# Side-chain replacements in a nanobody against an Smr domain protein

The starting design is a 126-residue nanobody (VHH) that sits against a helical face of an Smr domain-containing protein from Bacillota. Every structure and binding effect described here comes from computation, not from measurement.

Target sequence: MKAKTCSICGNDIPERSTRCRYCSSSQPLGARSPVRRKYIYTVNLEVGFPSVVEGLTKLETELLRAEHSGVHLIRVIHGWGSGGVGGKLKEACRVFLRQKVAARQIKSYLPGEDYSRESPAGRRLINRYPKLRGSERSDRYNQGITFVEL

Starting nanobody: DVQLVESGGGLVQAGGSLRVSCAASGRTDIILTVGWFRQAPGKEREFVAAIIEIVDPTYYADSVKGRFTISRDSAKNTVYLQMNSLKPEDTAVYYCAARFSVLPNLLRFGREYQYWGQGTQVTVSS

Numbering runs sequentially along each chain rather than following an antibody scheme. The nanobody's CDR1 lies along target residues F96, Q99, A102 and A103. Its CDR2 meets a largely hydrophobic patch made of target V52, V53, L56, A92, V95 and F96. CDR3 rests against target L56, T57 and F96 and forms hydrogen bonds with target E60 and K100.

Each candidate makes one replacement in the best design so far and is compared with that design.

## V34->T

Binder V34, in CDR1, makes no lasting contact with the target. Is the V34->T candidate predicted to be a weaker or stronger partner?

Result: Apparently neither. Threonine also stays clear of the target, and its shape is close to valine's, which probably explains the tie. V34 stays.

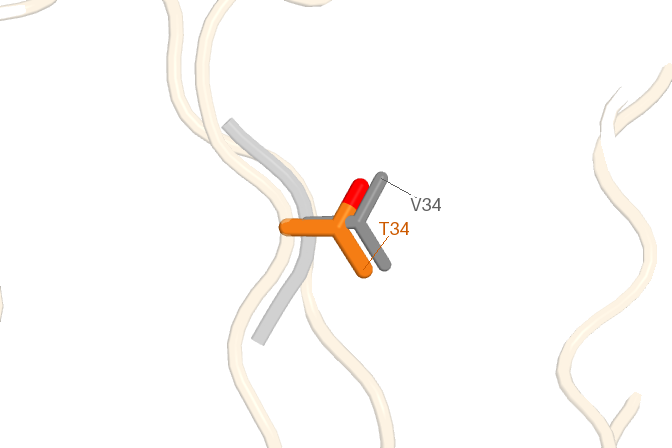
V34->T has no target residue near enough to draw; close-ups show the old side chain in gray, the new one in orange and any target residues in blue. Here and below, any dashes link polar atoms that lie close in one sampled model; some don't hold up in repeat predictions, and the text doesn't count them.

## L103->I

Binder L103, in CDR3, rests against target T57 and E60. Is predicted binding better after L103->I, or not?

Result: Not better; essentially unchanged. Isoleucine meets the same residues, so either branched hydrocarbon seems able to cover this surface. L103 stays.

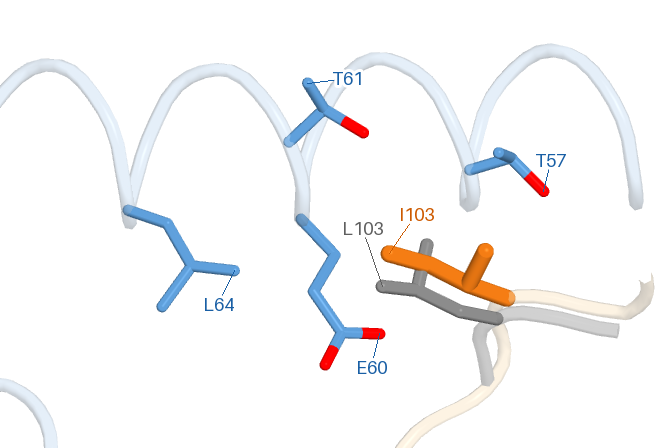
L103->I with target T57, E60, T61 and L64.

## I30->M

Binder I30, in CDR1, lies against target A102 and A103. Is the modelled interaction likely to be reinforced by I30->M?

Result: No, likely left as is. Methionine covers the same alanines, whose small side chains may offer little more for a longer chain to grip. I30 stays.

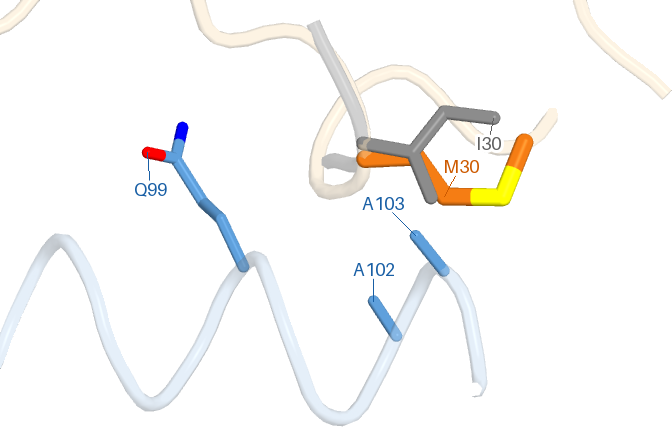
I30->M with target Q99, A102 and A103.

## V102->N

Binder V102, in CDR3, nestles against target L56, E60 and F96, and its backbone hydrogen-bonds to E60. Is the V102->N candidate predicted to bind worse than the best design so far?

Result: Yes, far worse. The candidate has no reliable placement on the target, so its contacts are unknown. A polar amide probably gives up water without compensation when pressed against target L56 and F96. V102 stays.

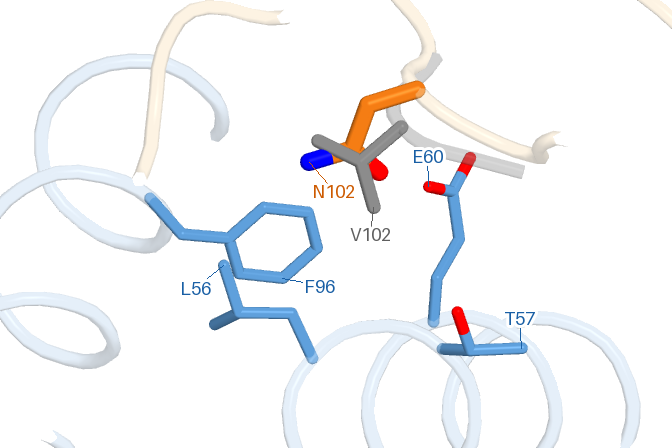
V102->N, laid onto the earlier design's pose, with target L56, T57, E60 and F96.

## L32->M

Binder L32, in CDR1, touches target F96 and Q99. Which label fits the predicted effect of L32->M: beneficial, detrimental or neutral?

Result: Beneficial. Methionine keeps those contacts and also reaches target K100. Its longer, flexible chain probably fits better between the phenylalanine ring and the hydrocarbon portions of glutamine and lysine. M32 joins the best design so far.

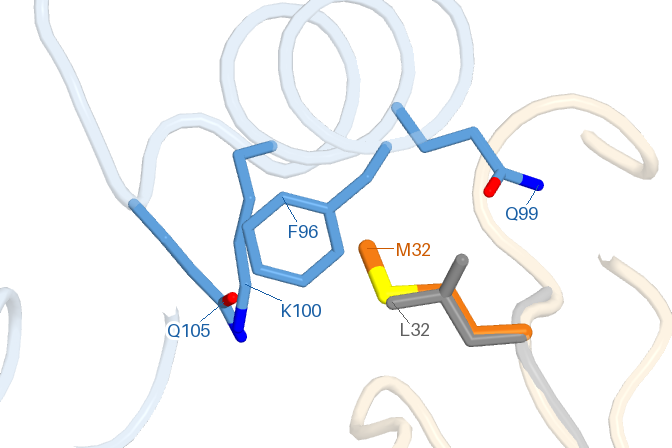
L32->M with target F96, Q99, K100 and Q105.

## P104->G

Binder P104, in CDR3, sets its ring against target T57. Does P104->G make a weaker or stronger partner in the model?

Result: Weaker, it appears. Glycine has no side chain, and the contact with target T57 disappears. It may also loosen a loop that proline holds in shape. P104 stays.

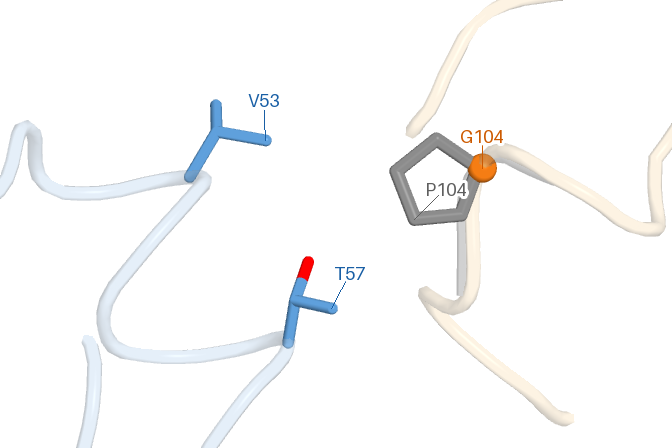
P104->G with target V53 and T57.

## I30->Y

Binder I30 still covers target A102 and A103. Is binding expected to be better after I30->Y, or not?

Result: Not. It is predicted to be worse. Tyrosine touches the same alanines, so the contacts alone do not explain the loss. Since isoleucine and methionine both serve, a bulky, rigid ring may simply fit less well. I30 stays.

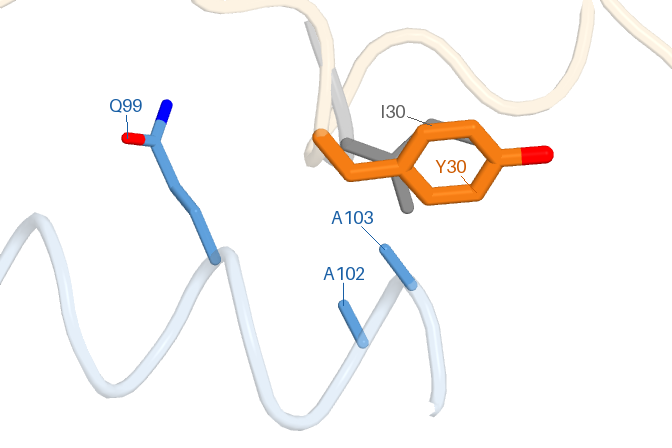
I30->Y with target Q99, A102 and A103.

## S101->N

Binder S101, in CDR3, hydrogen-bonds to target E60. Is S101->N likely to reinforce the modelled interaction?

Result: No, likely undermined, and badly. Asparagine keeps the hydrogen bond and presses against target E60, which also gains a bond from the backbone of binder L103. However, binder V102 loses its packing against target L56 and E60, and binder L103 leaves target T57. The larger side chain appears to push its neighbors out of place. S101 stays.

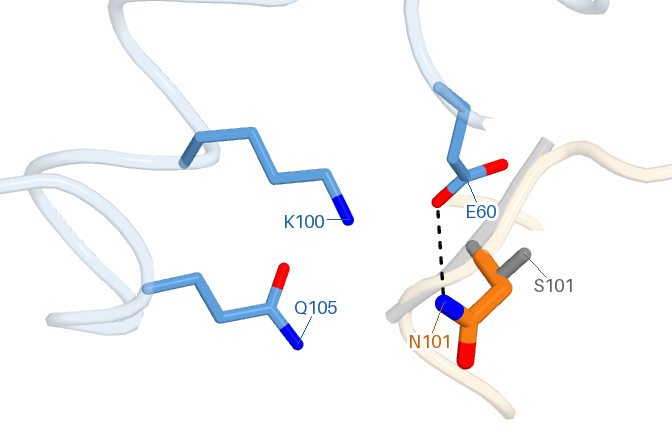
S101->N with target E60, K100 and Q105.

## V55->F

Binder V55, in CDR2, touches target V52. Is the V55->F candidate computed to bind worse than the best design so far?

Result: Yes, it is worse. Phenylalanine keeps target V52 and extends to K88 and A92, so lost contacts are not the explanation. The ring may be too large to sit comfortably; touching more of the target does not guarantee a better fit. V55 stays.

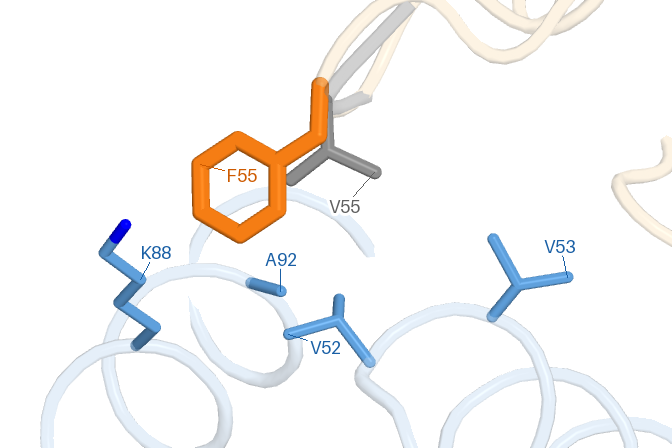
V55->F with target V52, V53, K88 and A92.

## F100->N

Binder F100, in CDR3, hydrogen-bonds to target K100 through its backbone alone. Is F100->N predicted to be beneficial, detrimental or neutral?

Result: Beneficial. Asparagine retains the backbone bond, adds a side-chain hydrogen bond to target K100 and touches target A103. An amide probably suits these polar surroundings better than a ring with no lasting contact of its own. N100 is carried forward alongside M32.

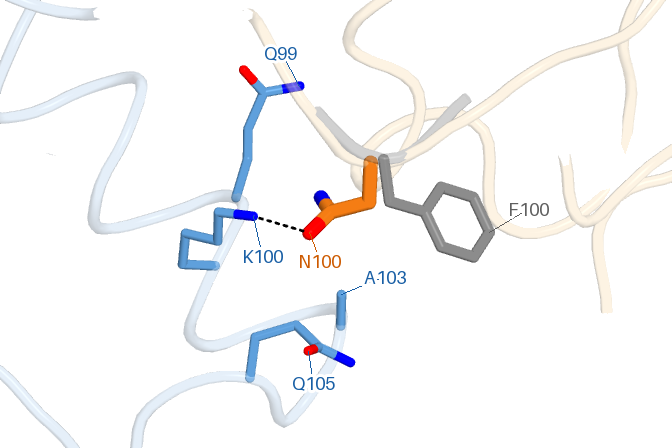
Binder F100->N with target Q99, K100, A103 and Q105.

## S101->T

Binder S101 still offers its hydroxyl to target E60. Is the S101->T candidate predicted to be a weaker or stronger partner?

Result: Much weaker, it appears. Threonine keeps the hydrogen bond, while binder N100 trades its contact with target A103 for a bond to target Q105. These small shifts hardly explain so large a loss. Together with the asparagine result, it suggests that there is little room for anything bigger than serine. S101 stays.

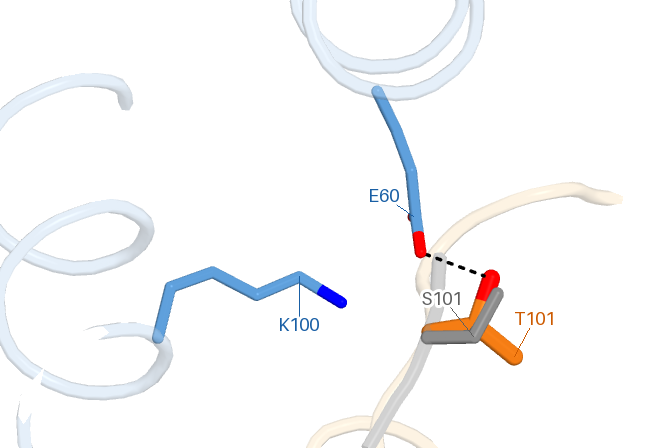
S101->T with target E60 and K100.

## N100->Q

Binder N100 bonds to target K100 through both backbone and side chain, and touches target A103. Is computed binding better after N100->Q, or not?

Result: Not better; about the same. Glutamine keeps the backbone bond, but its side chain leaves target K100 and A103 and bonds to target Q105. Either amide seems able to find a polar partner here. N100 stays.

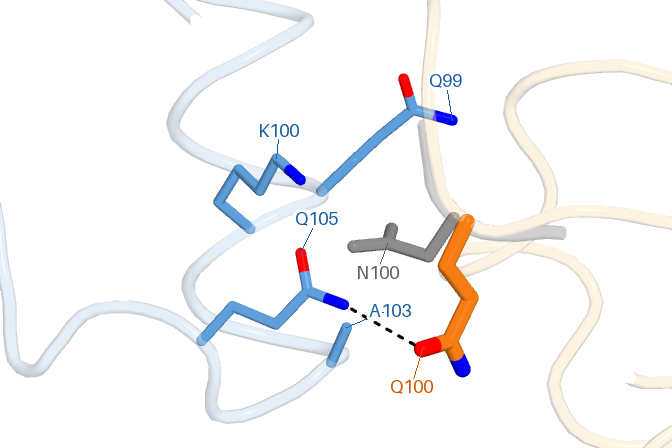
Binder N100->Q with target Q99, K100, A103 and Q105.

## N105->A

Binder N105, in CDR3, has no persistent contact with the target. Is the modelled interaction likely to be reinforced by N105->A?

Result: No, likely left as is. Alanine does not engage the target either, and the amide is apparently not needed to support the loop. N105 stays.

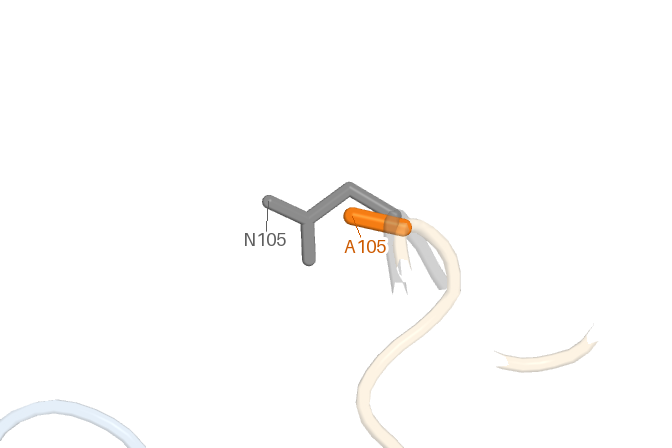
Binder N105->A, with no target residue near enough to draw.

## P57->A

Binder P57, in CDR2, leans on target V53. Is the P57->A candidate predicted to bind worse than the best design so far?

Result: No, it is better. Alanine only grazes target V53, so its own contacts do not account for the gain. Removing proline's backbone constraint may let CDR2 settle more comfortably on the hydrophobic patch. A57 is carried forward with M32 and N100.

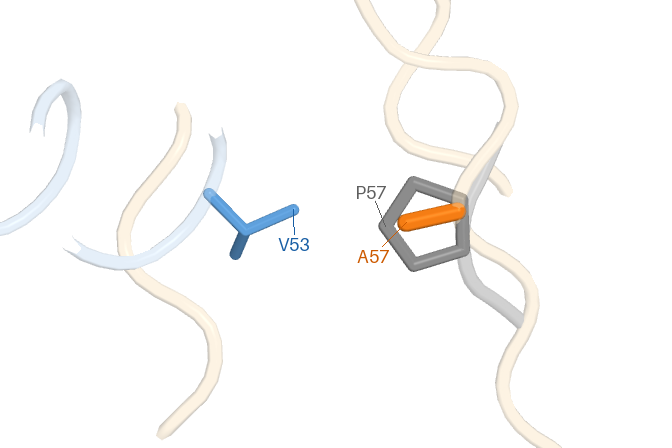
P57->A with target V53.

## M32->A

Binder M32 spans target F96, Q99 and K100. Choose one label for the predicted effect of M32->A: beneficial, detrimental or neutral.

Result: Detrimental. Alanine loses target F96 and K100 and just brushes Q99. A bond that the backbone of binder D29 makes to target Q99 in the best design so far also goes, although binder N100 gains one to target Q105. Across alanine, leucine and methionine, nonpolar reach seems to be what counts here. M32 stays.

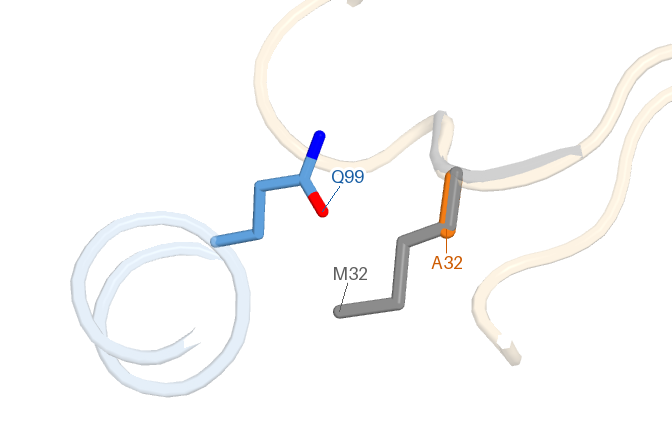
M32->A with target Q99, the old binder laid onto the new pose.

## N105->A again

Binder N105 remains out of contact in the design that now carries A57. In this setting, does N105->A give a weaker or stronger predicted partner?

Result: Apparently neither. Alanine again stays off the target. Binder N100 picks up a hydrogen bond to the backbone of target Q99, with no evident benefit. N105 stays.

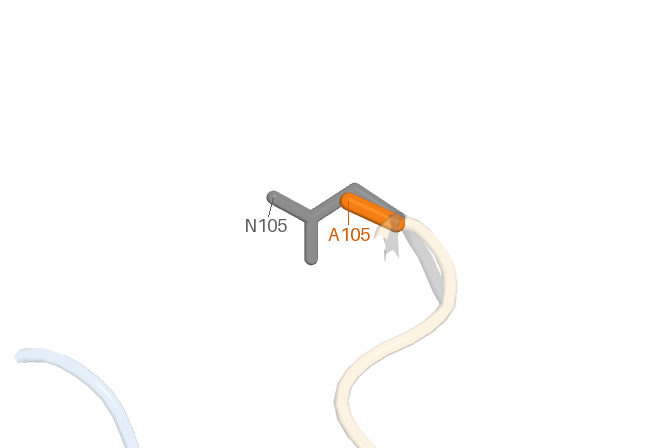
Binder N105->A, with no target residue close enough to show.

## I31->E

Binder I31, in CDR1, hydrogen-bonds to target Q99 through its backbone. Is predicted binding better after I31->E, or not?

Result: Not. It is far worse, and the model cannot settle on a trustworthy pose. Glutamate could in principle make the same backbone bond, so the known contact does not explain the loss. Isoleucine may help hold CDR1 in shape, or a charge may be unwelcome near target V95. I31 stays.

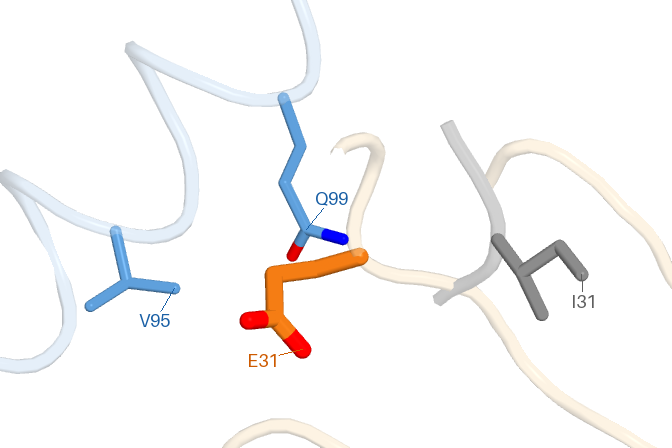
I31->E, laid onto the earlier design's pose, with target V95 and Q99.

## D29->N

Binder D29, in CDR1, also bonds to target Q99 through its backbone. Is D29->N likely to reinforce the modelled interaction?

Result: No, likely left as is. Asparagine preserves the backbone bond, and the negative charge seems to contribute little. D29 stays.

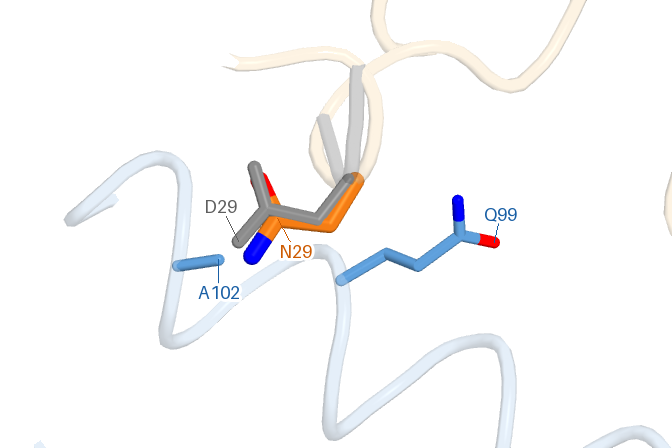
D29->N with target Q99 and A102, the old binder laid onto the new pose.

## The final design

The best design overall carries L32->M/P57->A/F100->N. It is predicted to bind far better than the starting design, and its interface is modelled with confidence.

Final nanobody: DVQLVESGGGLVQAGGSLRVSCAASGRTDIIMTVGWFRQAPGKEREFVAAIIEIVDATYYADSVKGRFTISRDSAKNTVYLQMNSLKPEDTAVYYCAARNSVLPNLLRFGREYQYWGQGTQVTVSS

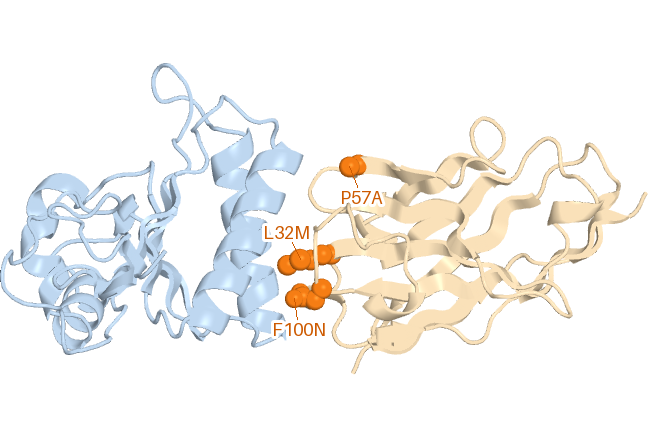
The whole final complex, with the target in pale blue, the binder in pale orange and the side chains that differ from the start as orange spheres.

## What this target wants from a binder

The predictions favor nonpolar side chains around target L56 and F96. Binder V102 and I54 both cover these residues, though I54 is untested, and methionine at binder position 32 does best at spanning target F96, Q99 and K100. Nearby, they favor valine at binder position 55, isoleucine or methionine at 30, and leucine or isoleucine at 103. Proline is preferred to glycine at binder position 104, whereas alanine is preferred to proline at 57.

For polar contacts, the predictions favor serine at binder position 101, facing target E60, and an amide at binder position 100, near target K100 and Q105. The backbones of binder residues 29 and 31 hold target Q99, and binder R27, also untested, bonds to the backbone of target A102.

The largest predicted losses come from enlarging binder S101, making V102 polar or putting a negative charge at I31. Aromatic rings at binder positions 30 and 55, and shortening 32 to alanine, are also best avoided. The modest changes tried at binder positions 29, 34 and 105 make little predicted difference.